User: What surface of the target does this minibinder cover?

Model: Its two helices lie across strands, loops and helical segments of a bacterial DUF3997 domain-containing protein. Every structure and outcome here comes from a computer model's assessment of the interface, not from measurement.

User: These are the sequences.

Target: MKKFIFISTIVVLAMITSCSEQKYPDLGEGYKFDTGDGNSLAIVNSENTVMVSMEILDYAFDSTFIIASQRPWDVPNVPDIKDMTYNQRNEAFEKSTFRQYWIINKKEKSEYSLDTLSKLARYSNVYGPFKKEEYLQKRDELGVPRELKLKE

Starting binder: EREELLEAFEEFMEEYAERIRDLAEAIADDASSDGNSKDGKKQINELRLLLQEFFQNVRAYLEAIAEQ

Predicted structure:
Amino acid sequence: MKKFIFISTIVVLAMITSCSEQKYPDLGEGYKFDTGDGNSLAIVNSENTVMVSMEILDYAFDSTFIIASQRPWDVPNVPDIKDMTYNQRNEAFEKSTFRQYWIINKKEKSEYSLDTLSKLARYSNVYGPFKKEEYLQKRDELGVPRELKLKE
Amino acid sequence: EREELLEAFEEFMEEYAERIRDLAEAIADDASSDGNSKDGKKQINELRLLLQEFFQNVRAYLEAIAEQ
């Protein structure tokens, strides 16, 4: 009983502490990182809706765009992943070199629709996920300036 | 279609509920162990974000279902 009360209190306190401290830059137009410790980064909008899930590995932004690279939790080509424990999946995730790329146009209106293939809400101003080649193509199509780059 | 929407919602619920449960159990196991809190703060932040993502999508599904 005390263990459950203690755990619940720690979770609540961690949430409160995380909300009170800003460690990352303002991304513009109300966009920001949602992080408590800087190791599990996601991008949220002004209403705290998650627009790009963790884990963001690199980012850049200007007045119009945010671009980001992500190591997604769903690691491709891992046999029997459904039978893995959390720790086994986390190990595969940490070793993963698979990357997805995202482009947000902060000036476009954000309207959601449900995508039954991904089973997730998709936002009209959030483009992705892309593999690297598709991302490079989409930057040009969407008008992302050439000087706005990820480190790679 | 309403049938595709309900099927997708069920699959979403099952996948996210399993991930949330597994992560919460990992956090609880670390809390009961001695001297092993390397990822404790990271895991708590992951759980918070995962719960936030879960509920934002549940709300989207419920709103879409209610429009049918």

Each round mutates the template, the best design so far. Round 1 makes E11R, E53K and Y61R. Binder E11 forms a salt bridge with target K119, E53 hydrogen-bonds to target S53, and Y61 lies against target L114 and K119. What happens?

Model: Predicted binding is much weaker, and the model cannot place the binder reliably. Adding positive charges near target K119 may be unfavorable, but the three effects cannot be separated. The starting design remains the template.

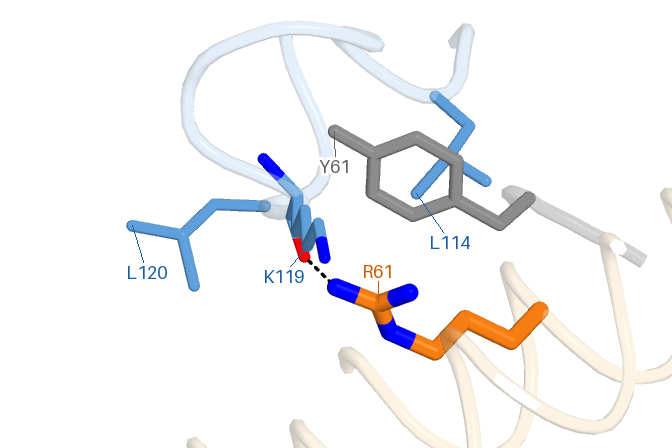
Y61R beside target L114, K119 and L120, with the old side chain gray, the new one orange and target residues blue. The close-ups each come from a single predicted structure, whose polar contacts are dashed; the discussion ignores those that don't recur across predictions.

User: Round 2 combines E18I, R19K, L49F and Y61R. E18 grazes target K82, R19 rests on target W73, and L49 sits against target D34 and A42.

Model: Predicted affinity falls sharply, again without a trustworthy binding position. Phenylalanine may crowd the leucine's site, though Y61R, shared with round 1, is also a suspect.

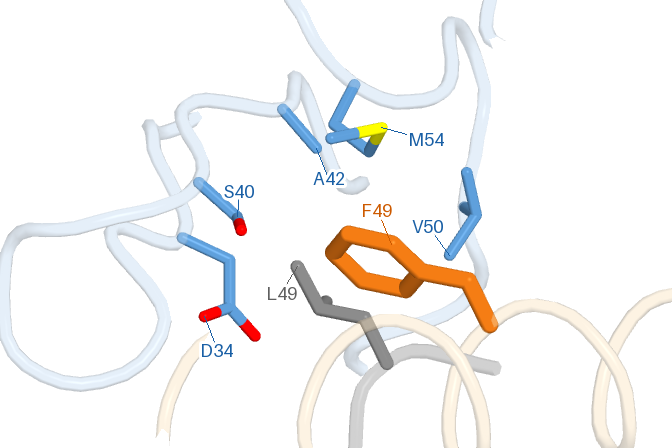
L49F with target D34, S40, A42, V50 and M54.

User: What about E46H alone in round 3? The helix 2 glutamate touches target M54 and hydrogen-bonds to target Y86.

Model: It is predicted to bind more tightly and becomes the template. Histidine keeps the hydrogen bond while packing against target M54, W73 and Y86. A flat, polar ring probably suits these aromatic and nonpolar neighbors better than a carboxylate does.

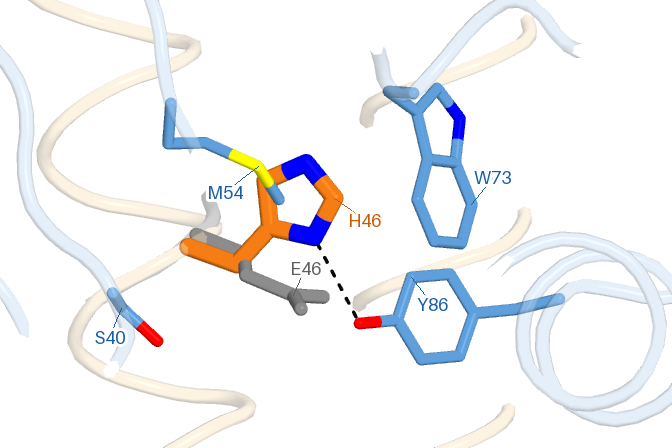
E46H with target S40, M54, W73 and Y86.

User: Round 4 brings L6E, S37P and D39K. None of the old residues has a lasting target contact.

Model: The design outperforms the template in silico, so all three carry forward. K39 just reaches target N87, and binder Q43 gains a hydrogen bond to it. Proline might steady the start of helix 2, but the contacts don't establish which mutation helps.

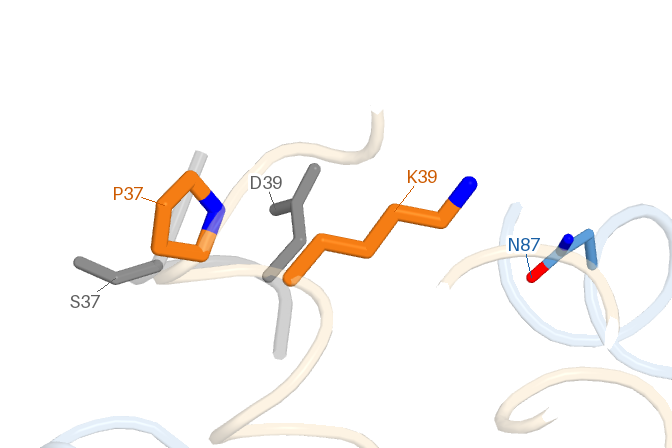
D39K and S37P with target N87.

User: Round 5 tries Q43M, Y61F and E63A. Each old residue makes a hydrogen bond with the target: Q43 to N87, Y61 to the K119 backbone, and E63 to Y112.

Model: The combination is predicted to be strongly deleterious. M43 settles against target Y86 and F61 keeps the ring's packing, but all three hydrogen bonds disappear. Their combined loss is a plausible cause.

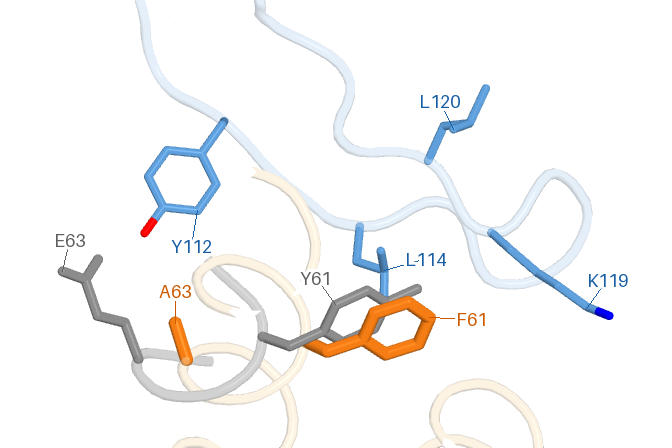
Y61F and E63A with target Y112, L114, K119 and L120.

User: And D30G, N45Y and L51G in round 6? Their original side chains meet the target at N87 (faintly), G36 and V11, respectively.

Model: Predicted binding is weaker, and the binder shifts. Y45 adds contact with target S40, but neither glycine holds on to the target. Glycine tends to loosen helices, which may outweigh the added packing.

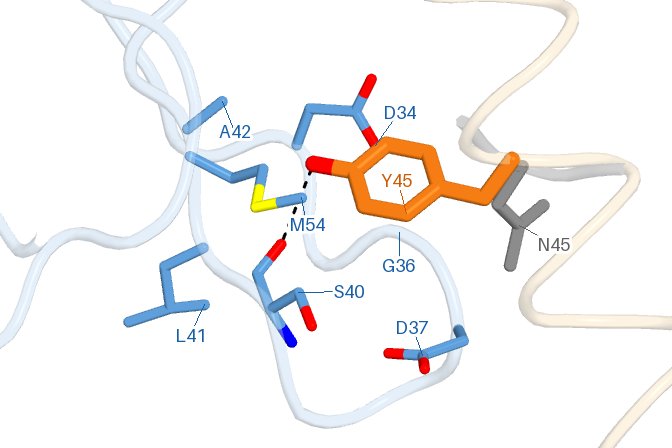
N45Y with target D34, G36, D37, S40, L41, A42 and M54.

User: Round 7 makes L23F, L47R, R48E and Q56L. L23 leans on target Y86, L47 brushes target I10, R48 pairs with target D34, and Q56 hydrogen-bonds to the target V50 backbone.

Model: It badly underperforms in silico, with no dependable placement. R48E would put like charges together and leucine cannot replace Q56's hydrogen bond, though neither is tested alone.

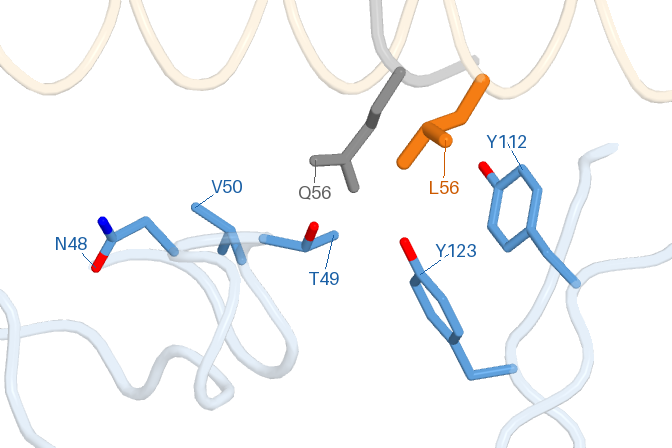
Q56L with target N48, T49, V50, Y112 and Y123.

User: Round 8 has R19Q, L23A, A60V and Y61F. R19 now only skims target W73, and A60 sits against target Y112 and L114. L23 and Y61 are as before.

Model: Predicted affinity falls. A23 still touches target Y86 and V60 reaches target A121, but F61 again lacks the bond to the target K119 backbone. That hints at a role for the tyrosine hydroxyl without proving one.

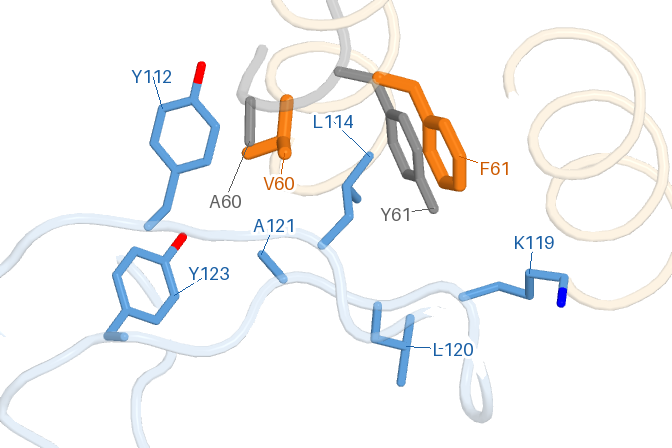
A60V and Y61F with target Y112, L114, K119, L120, A121 and Y123.

User: In round 9, A8L and Q52L join L23A and Q43M. A8 lightly touches target T116 and K119, while Q52 contacts target V50 and hydrogen-bonds to the target N48 backbone.

Model: Predicted binding is stronger, and all four enter the template. L8 packs against target T116, L52 against target V50, and A23 and M43 against target Y86. Binder K39 now bonds to target N87, and binder L47 meets target V11 and A14. Better nonpolar coverage probably offsets the lost hydrogen bonds. L23A and Q43M both appeared in losing designs, so a group's result need not describe each member.

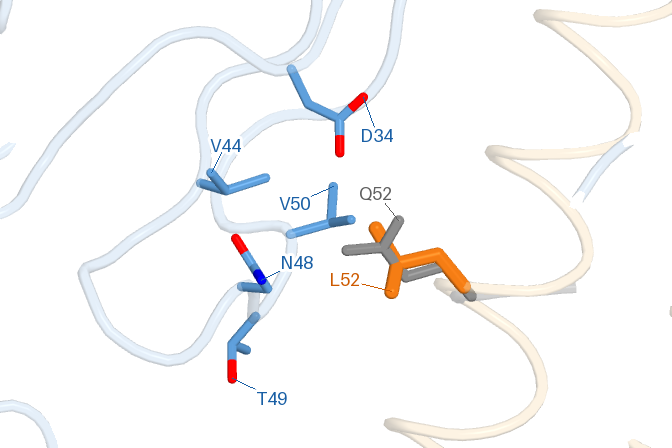
Q52L with target D34, V44, N48, T49 and V50.

User: Round 10 is F12S alone. This helix 1 phenylalanine rests on target L120.

Model: The mutant is predicted to bind far more weakly. Serine gains a hydrogen bond to the target K119 backbone, but both it and binder N57 lose their packing on target L120. The new bond apparently cannot replace that hydrophobic contact.

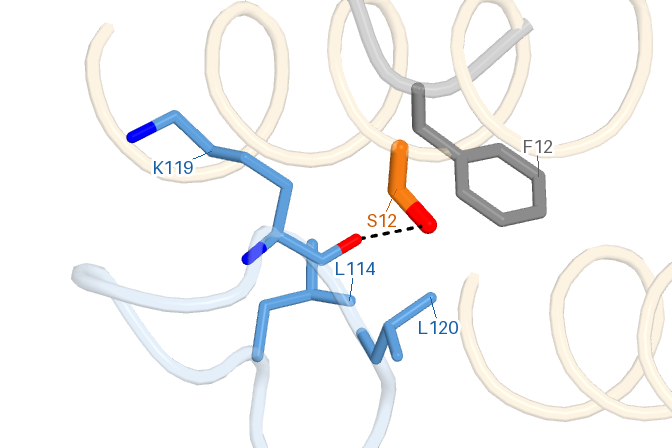
F12S with target L114, K119 and L120.

User: What does A28G do in round 11? The alanine touches target F6.

Model: It is predicted to be neutral, and the template keeps alanine. The F6 contact goes, along with several others on the target's N-terminal helix, suggesting they contribute little.

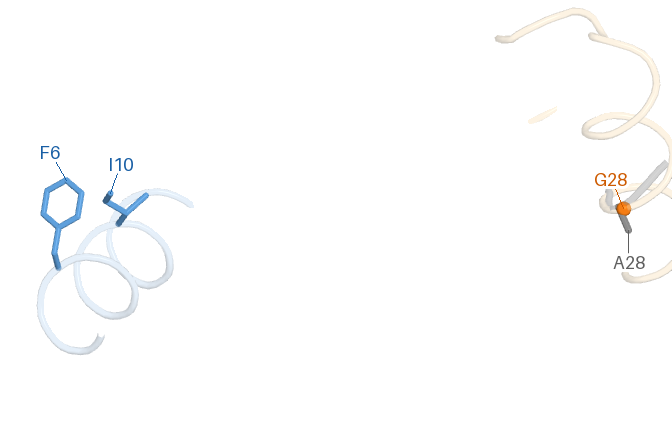
A28G with target F6 and I10.

User: Round 12 tries F12W, a larger ring in place of the one on target L120.

Model: Predicted affinity drops, though less than with serine. Tryptophan spreads over target L114, D115, K119 and L120, but binder Y16 stops packing on L120, and binder E15 comes near the like-charged target D74. The extra bulk seems to disturb its neighbors, so phenylalanine stays.

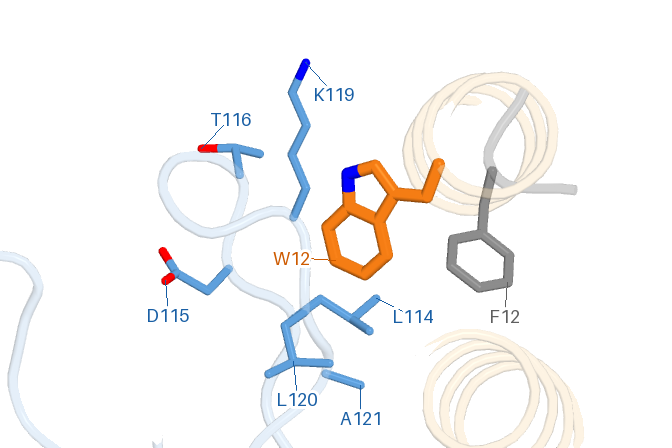
F12W with target L114, D115, T116, K119, L120 and A121.

User: Round 13 isolates E53K. The glutamate lies against target V50 and hydrogen-bonds to target S53.

Model: This is predicted to be highly deleterious. Lysine keeps the V50 contact but loses the bond, probably because it cannot accept one from the serine hydroxyl. This mutation could account for much of round 1.

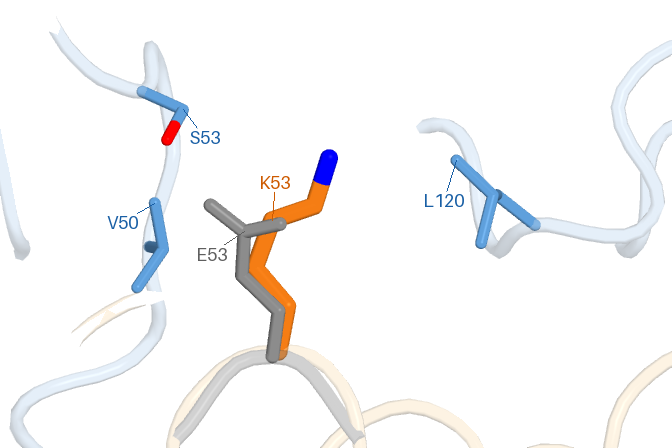
E53K with target V50, S53 and L120.

User: And E11Q in round 14? In this template E11 touches target K119 without a salt bridge.

Model: Predicted binding is essentially unchanged. Glutamine makes the same contact, so the charge appears dispensable. The template retains E11.

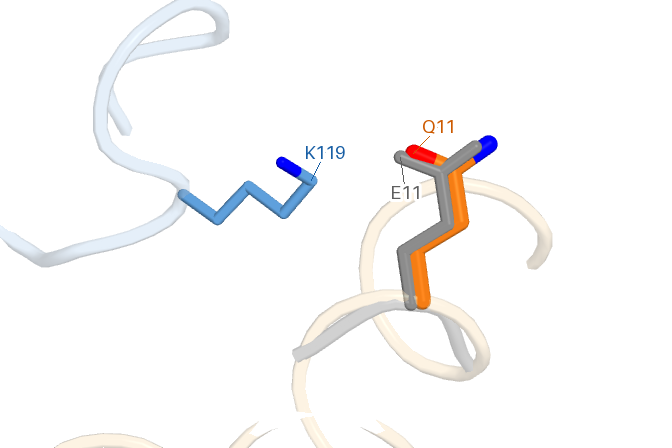
E11Q with target K119.

User: Round 15 combines E4Q, Y16F, E25P and A64F. E4 grazes target T116, Y16 contacts target L120, E25 touches target I7 and pairs with target K3, and A64 brushes target Y112 and L114.

Model: Predicted affinity falls steeply. The binder moves, and none of the new residues keeps a stable target contact. Proline within helix 1 is a likely disruptor, although the other three may contribute.

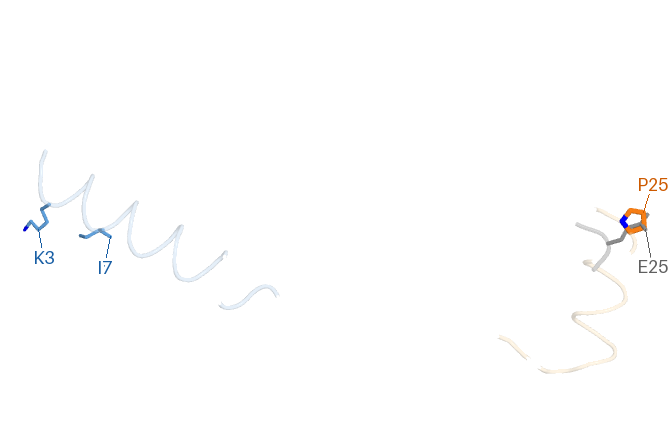
E25P with target K3 and I7.

User: Round 16 makes A26M, where alanine sits against target Y86.

Model: It underperforms the template in silico. Methionine reaches target R89 as well, but the binder shifts and its A23 leaves target Y86. A small side chain probably lets the helix sit closer.

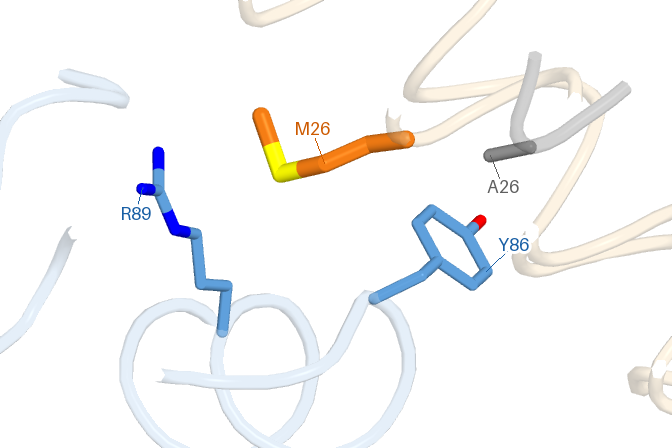
A26M with target Y86 and R89.

User: Round 17 has Y16W, H46E, A60V and E63K. Y16 contacts target L120, H46 meets target M54, W73 and Y86, and both the A60 backbone and E63 hydrogen-bond to target Y112.

Model: The design is predicted to bind more weakly. W16 still covers target L120, but both bonds to target Y112 vanish. E46 keeps its hydrogen bond while giving up the aromatic packing, which fits round 3 in reverse.

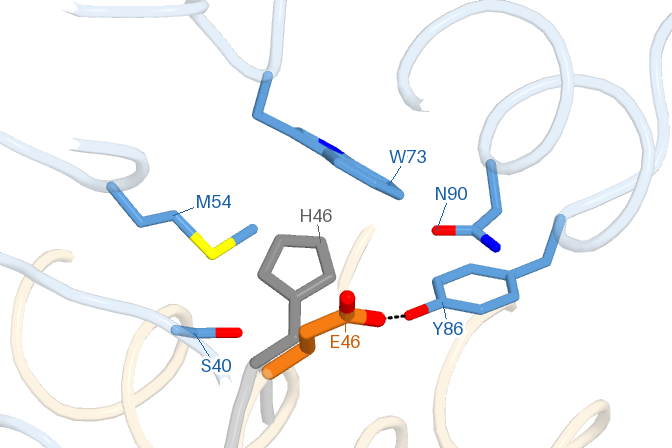
H46E with target S40, M54, W73, Y86 and N90.

User: What about A23L, H46I, A60I and A64E in round 18? A23 and H46 touch target Y86, H46 also hydrogen-bonding to it, while A60 and A64 face target Y112.

Model: Predicted binding is far weaker. I46 keeps histidine's packing partners but not its hydrogen bond, and I60 loses the backbone bond to target Y112, although E64 makes one of its own. Position 46 may need both packing and polarity, but other mutations could share the blame.

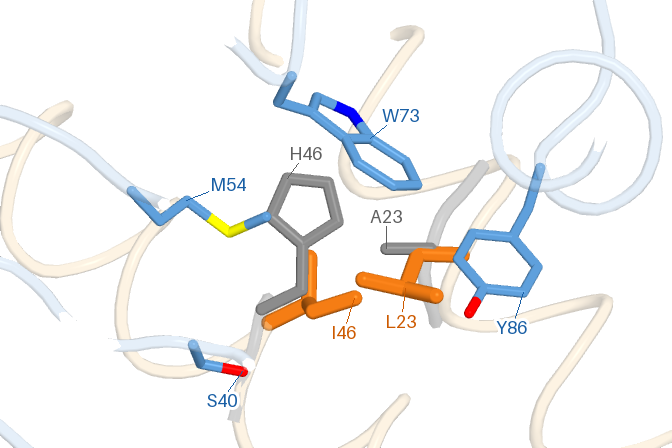
H46I and A23L with target S40, M54, W73 and Y86.

User: Round 19 makes F12S, D34G and L51K. F12 rests on target L120, the binder's loop residue D34 has no regular contact, and L51 touches target V11.

Model: It underperforms by a wide margin in silico. S12 only grazes target K119, and K51 leaves target V11. Given round 10, F12S alone could explain this.

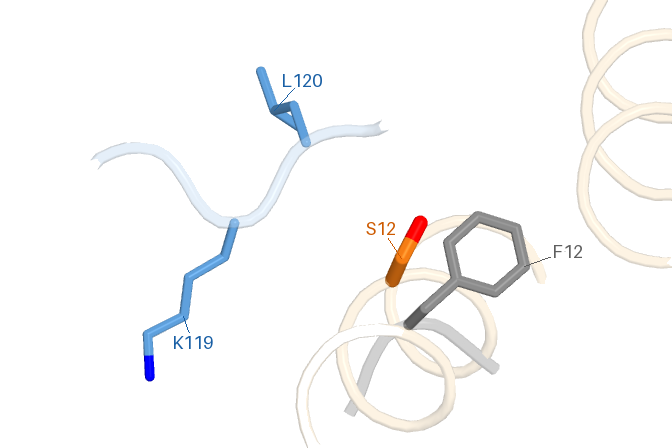
F12S with target K119 and L120.

User: Which design comes out best?

Model: The round 9 template, carrying L6E, A8L, L23A, S37P, D39K, Q43M, E46H and Q52L. Its modelled interface is confident, and its predicted binding is much stronger than the starting design's.

Final binder: EREELEELFEEFMEEYAERIRDAAEAIADDASSDGNPKKGKKMINHLRLLLLEFFQNVRAYLEAIAEQ

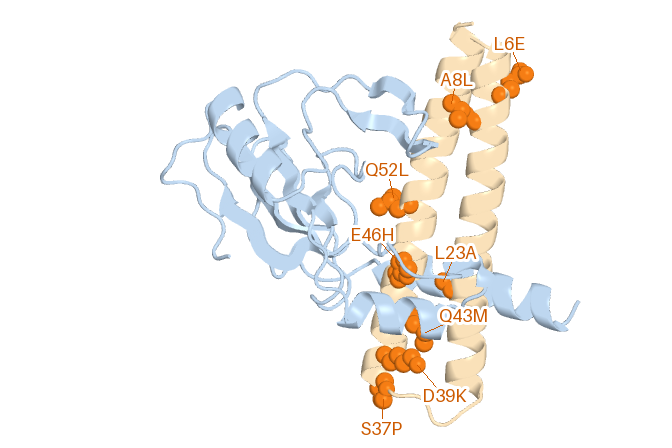
The final complex, with the target pale blue, the binder pale orange and side chains that differ from the start shown as orange spheres.

User: So what does this target want from a binder?

Model: Single mutations give the clearest guidance. The predictions favor phenylalanine at binder position 12 on target L120, histidine at 46 against target M54, W73 and Y86, a hydrogen-bond acceptor such as glutamate at 53 for target S53, and a small residue at 26 beside target Y86. Positions 11 and 28 tolerate the modest changes tried.

More tentatively, grouped mutations favor nonpolar side chains at binder 8, 23, 43 and 52, alanine at 60, and keeping the polar links from binder R48, Q56, Y61 and E63 to target D34, V50, K119 and Y112, respectively.

The predictions argue against serine or tryptophan at 12, lysine at 53, extra bulk at 26 and, less certainly, proline within helix 1. Additional contacts are no guarantee of tighter predicted binding when they displace existing ones.